# Minibinder swaps against a zinc ribbon domain-containing protein

The target is a zinc ribbon domain-containing protein from Bacteroidota.

Target sequence: MEVSMEREQVDYILVYFSYLMTSDEALALRHCTSSEKLATMTEGDREKMTPIYLSKGWLTDEKDALDLLKDGIDRFYQNVAERIMAEHADKVFMNKCPKCGRLARTPKARQCGHCGNEWR

Starting binder: SEEVIRELERYAKELVKKPDKEKLRKAIELAKKNGLRFIFLYFLSKYHPEAFGPSLEALHMEFIRKPKEEFVGLLYDRLRDYNQ

All structures and binding effects here are a model's predictions, not measurements.

## D81Y

In the starting binder, the first template, D81 hydrogen-bonds to target T106 and Q111 and lies against K108 and A109. Modeling suggests that, upon D81Y, the binder loses much of its affinity. No reliable pose emerges, perhaps because tyrosine cannot reproduce aspartate's compact polar fit.

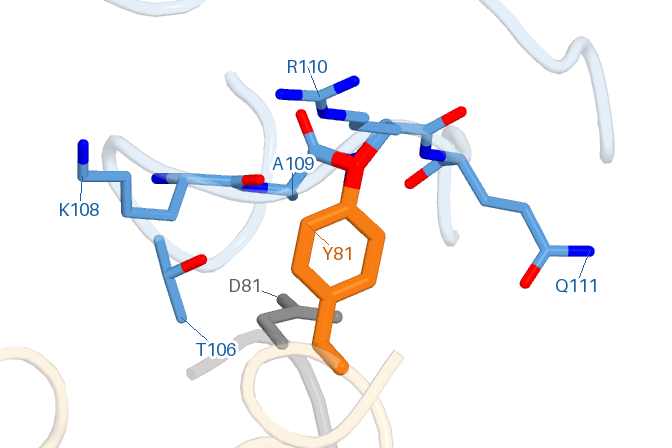
D81Y beside target T106, K108, A109 and Q111, with the old side chain gray, the new one orange and target residues blue. Throughout, dashed lines are the polar contacts of just the one model drawn; the description keeps to bonds found in a majority of the models.

## A58K

Binder A58, in helix 4, only grazes target L14, V15, L29 and Y77. With A58K, predicted affinity falls sharply. The model cannot place the binder confidently; a long, charged lysine probably suits this hydrophobic patch poorly.

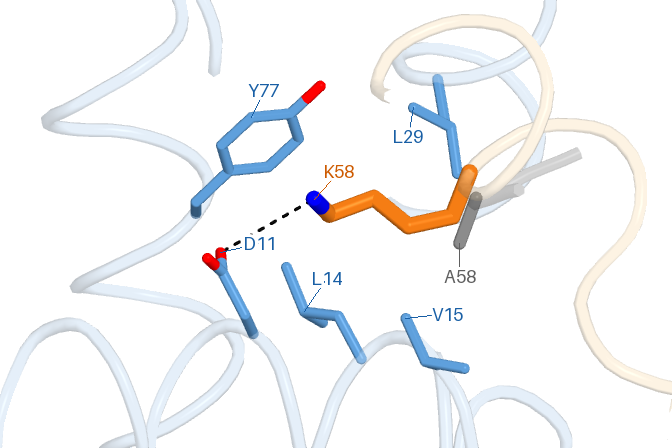
A58K with target L14, V15, L29 and Y77.

## D77E

Binder D77, in helix 5, forms a salt bridge with target R105. The D77E swap greatly decreases predicted affinity. The pose becomes uncertain although the charge is kept, suggesting that side-chain length matters here.

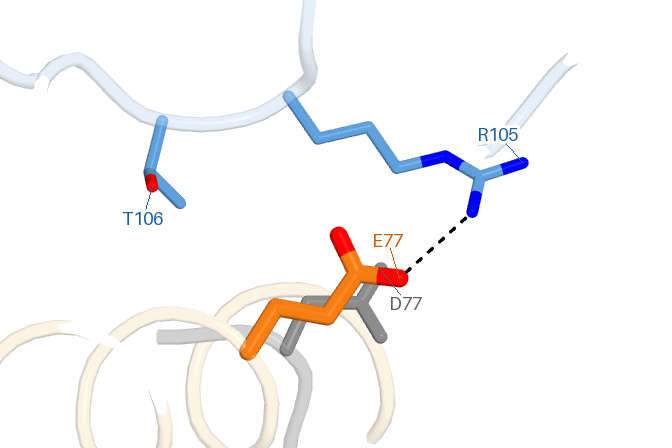
D77E with target R105 and T106.

## A58V

The template's A58 sits loosely by target L14, V15 and L29. Modeling suggests that, upon A58V, the binder gains substantial affinity, and this design becomes the template. Valine packs against all three and S18, apparently filling spare room without burying a charge.

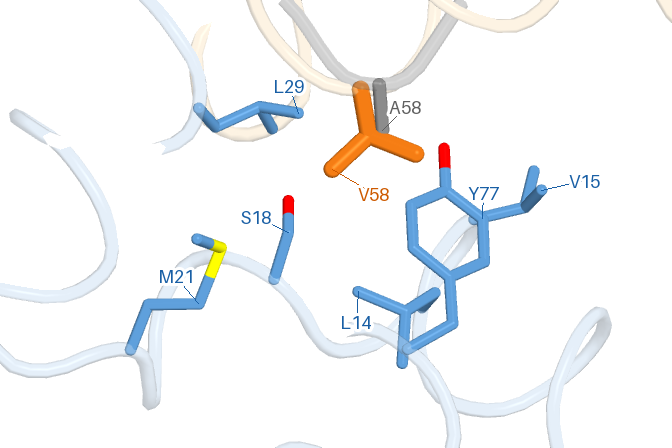
A58V with target L14, V15, S18 and L29.

## M61F + E62I + R78I + N83S

Binder M61 rests on target L29, C32, T33, I73 and Y77, and E62 hydrogen-bonds to that tyrosine. Binder R78 contacts target Y16 and the V15 backbone, while N83 has no steady partner. With these swaps, predicted affinity holds about steady, so the template stays.

F61 keeps methionine's partners, I62 skims target V15 and Y77, I78 retains Y16, and S83 stays free. New hydrophobic packing on V15 from binder S55 and L59 may offset the lost hydrogen bonds.

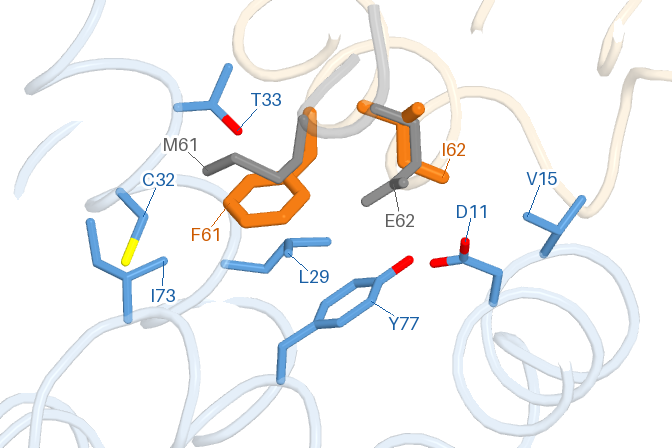
M61F + E62I with target V15, L29, C32, T33, I73 and Y77.

## H60E + M61F

Binder H60 leans on target T33, next to M61 in its largely hydrophobic site. H60E + M61F increases predicted affinity, and both swaps enter the template. E60 adds a salt bridge to target K37, while F61 keeps the same neighbors. The charge pair plausibly helps, but neither swap is tested alone.

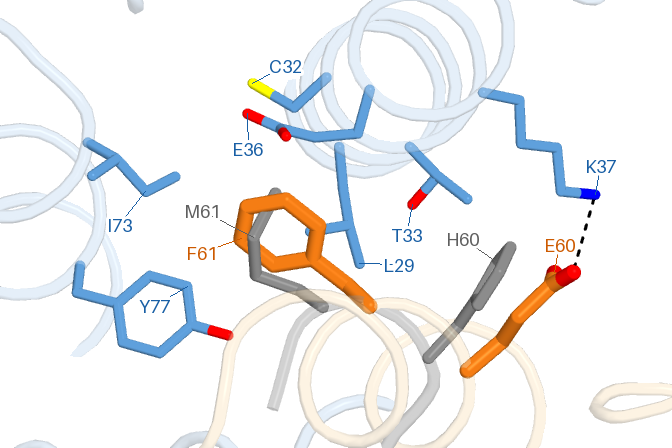
H60E + M61F with target L29, C32, T33, K37, I73 and Y77.

## V58E + E62D + D77E + Q84M

Binder V58 packs against target V15, S18 and L29, and E62 bonds to target Y77. Binder D77 pairs with target R105, and Q84 touches R110 and the K108 backbone. Modeling suggests that these swaps cost the binder much of its affinity. No dependable pose remains. D77E was already damaging alone, and V58E probably adds to the harm by putting charge in the hydrophobic patch.

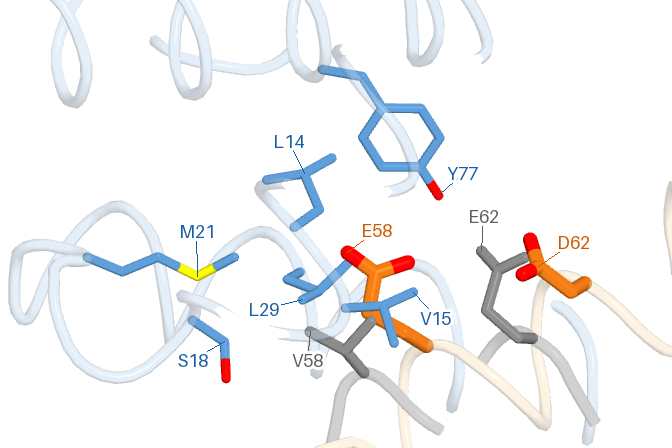
V58E + E62D with target L14, V15, S18, L29 and Y77.

## E60Y + L74M

Binder E60 touches target T33 and pairs with K37, while binder L74 rests on target V15. With E60Y + L74M, predicted affinity falls. Y60 replaces the salt bridge with a hydrogen bond, M74 stays on V15, and binder P54 loses its backbone bond to target S18. Either loss could contribute.

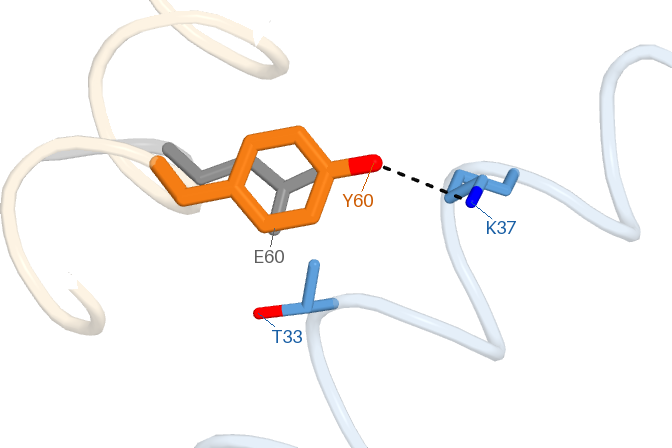
E60Y with target T33 and K37.

## E57R

Binder E57 forms a salt bridge with target R30. The E57R swap leaves predicted affinity about the same and is not kept. Arginine packs against R30 despite their like charges, so the salt bridge appears dispensable.

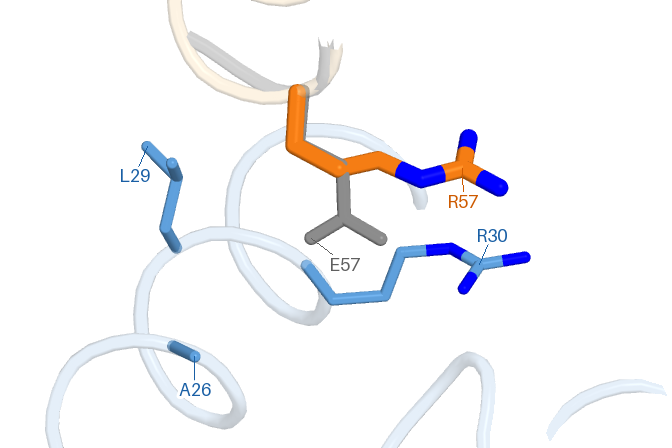
E57R with target A26, L29 and R30.

## S55A + Q84S

Binder S55, in a loop, hydrogen-bonds to the target's V15 backbone, and Q84 contacts target K108 and R110. Modeling suggests that, upon S55A + Q84S, the binder loses considerable affinity. A55 lacks the hydroxyl and only brushes target V15 and S18, while S84 finds no steady partner. Both positions give up backbone bonds to the target, which may explain the drop.

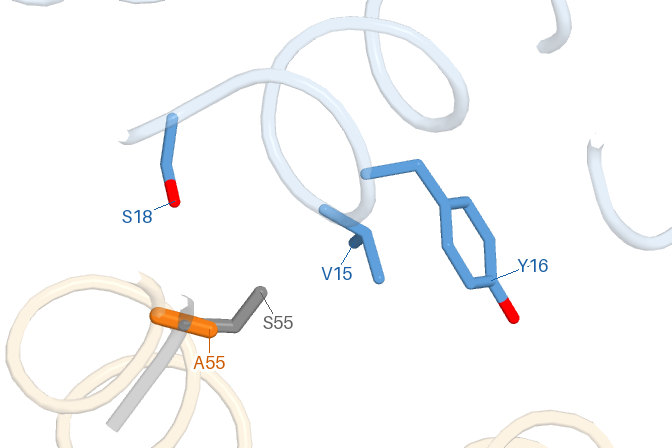
S55A with target V15, Y16 and S18.

## E57T + L74W + D77N + Y82E

Binder E57 and D77 pair with target R30 and R105, respectively. Binder L74 rests on target V15, and Y82 on Y16 and K108. With these swaps, predicted affinity falls steeply.

T57 hydrogen-bonds to R30 and W74 stays on V15, but N77 touches R105 without a salt bridge, and E82 shifts to target T106 and A109. Losing that charge pair and the aromatic packing on Y16 is a plausible cause.

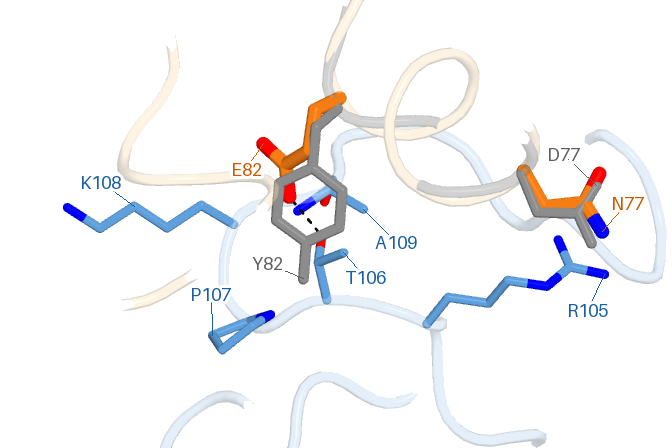
Y82E + D77N with target R105, T106, K108 and A109, the old binder overlaid on the new pose.

## S55N + E57R + E62L + R78I

Binder S55 and R78 bond to the target's V15 backbone, and R78 also touches Y16. Binder E57 pairs with target R30, and E62 bonds to target Y77. Together, the swaps increase predicted affinity, and all four join the template.

N55 keeps the backbone bond and adds packing on V15. R57 lies against R30, L62 grazes target D11, V15 and Y77, and I78 holds Y16. Elsewhere, binder R65 gains a salt bridge to target E36. A snugger fit around V15 may help, but no single swap can take the credit.

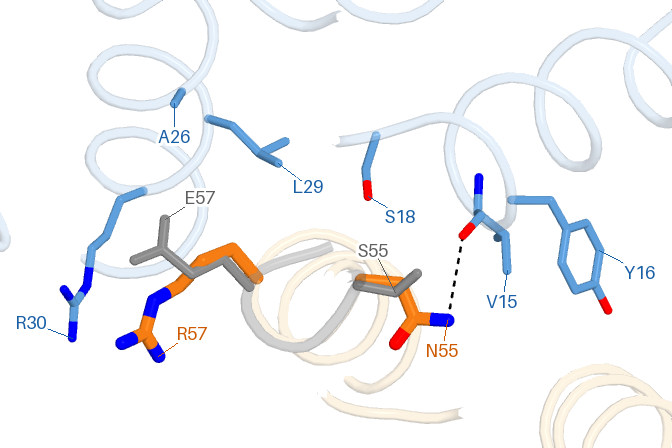
E57R + S55N with target V15, Y16, S18, L29 and R30.

## P54V + D77N + I78V + R80Y

Binder P54 makes a backbone hydrogen bond to target S18, and I78 rests on Y16. Binder D77 pairs with target R105, which R80 just reaches. Modeling suggests that, upon these swaps, the binder loses affinity. V78 keeps Y16 and Y80 makes only glancing contact, but V54 lacks the S18 bond and N77 the salt bridge. Those polar losses are likely contributors.

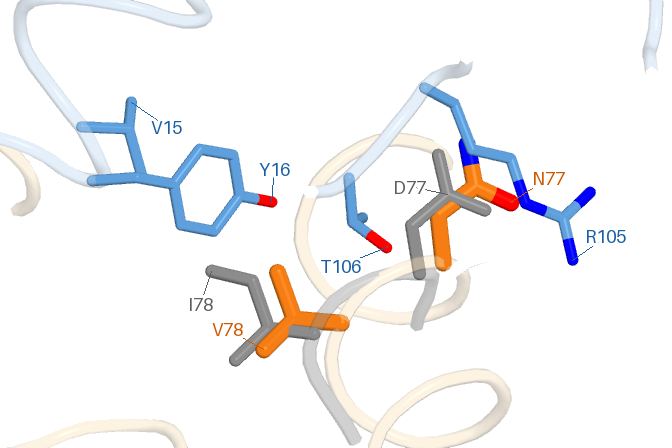
D77N + I78V with target V15, Y16, R105 and T106.

## F38E + N55G + L59V + R65W

Binder F38 packs against target T33 and K37, N55 bonds to the V15 backbone, and L59 grazes V15. Binder R65 pairs with target E36 and D74 and touches I73. With these swaps, predicted affinity plunges. No trustworthy pose shows why, though tryptophan cannot make arginine's salt bridges and glycine has no side chain to bond to V15.

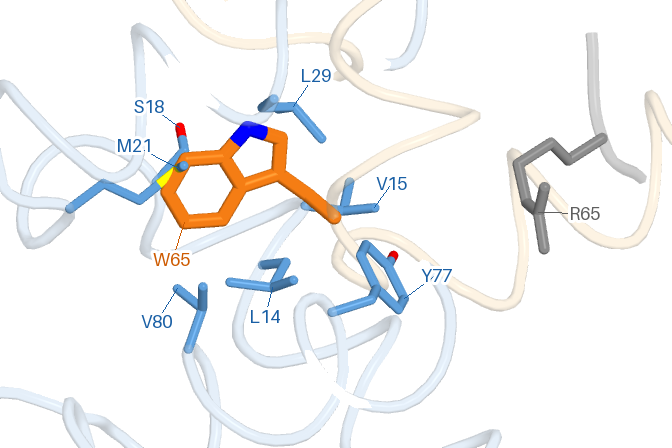
R65W with target L14, V15, L29 and Y77, the variant overlaid on the earlier design's pose.

## F38W + R57H + L74F + D81Y

Binder F38 touches target T33 and K37, R57 touches R30, and L74 touches V15. Binder D81 bonds to target T106 and lies against K108 and A109. This combination decreases predicted affinity.

H57 stays on R30 and F74 extends to target D11 and R105, but W38 loses steady contact. Y81 moves to target Q111 and G113, so tyrosine can be accommodated here, though without the T106 bond. These lost contacts probably outweigh the new ones.

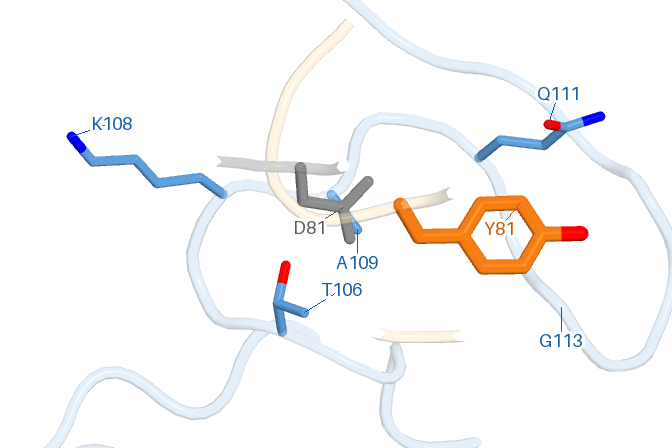
D81Y with target T106, K108, A109, Q111 and G113.

## K66S

Binder K66, in a loop, pairs with target D11 while sitting near the like-charged R7. Modeling suggests that, upon K66S, the binder loses affinity. Serine makes no lasting contact, so the salt bridge seems worth more than relief from the repulsion.

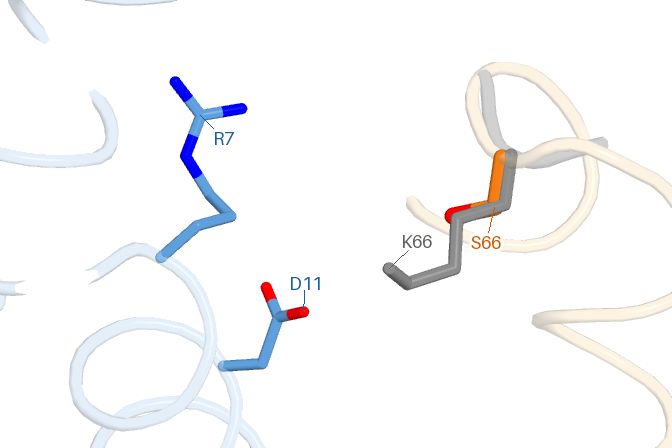
K66S with target R7 and D11.

## The resulting design

The best design carries S55N + E57R + A58V + H60E + M61F + E62L + R78I. It has a confidently modeled interface and is predicted to bind far more strongly than the start.

Final binder: SEEVIRELERYAKELVKKPDKEKLRKAIELAKKNGLRFIFLYFLSKYHPEAFGPNLRVLEFLFIRKPKEEFVGLLYDILRDYNQ

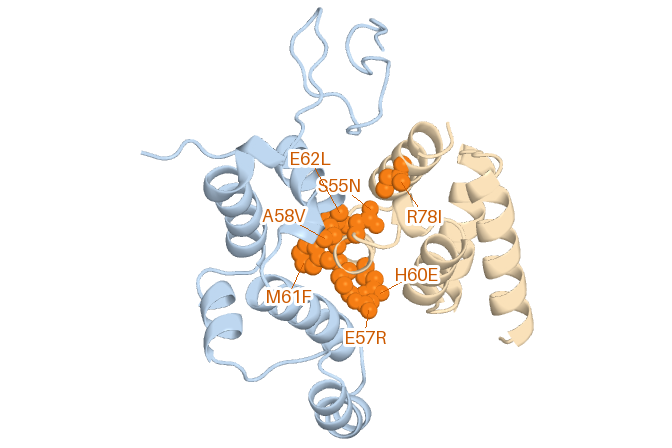
The whole final complex, with the target pale blue, the binder pale orange and side chains changed from the start as orange spheres.

## What the target wants

The predictions favor a hydrophobic center. Valine at binder position 58, against target L14, V15 and L29, is the only swap that helps on its own; charge there is best avoided. Methionine or phenylalanine at 61 covers target L29, C32, I73 and Y77. Binder L74 packs on target V15, and I78 and Y82 on Y16.

Around this center, the predictions favor well-fitted polar contacts. Binder P54 bonds to target S18, and serine or asparagine at 55 to the V15 backbone. Binder R65 pairs with target E36 and D74, and K66 with D11. Aspartates suit binder 77 and 81, facing target R105 and T106. Glutamate at 60 may help, though its bridge to target K37 does not persist in the final model.

Binder 57 tolerates either charge, and 62 accepts a hydrophobic residue. The predictions argue against lengthening or neutralizing D77, putting tyrosine at 81, or removing the side-chain hydrogen bond at 55 or the positive charge at 66.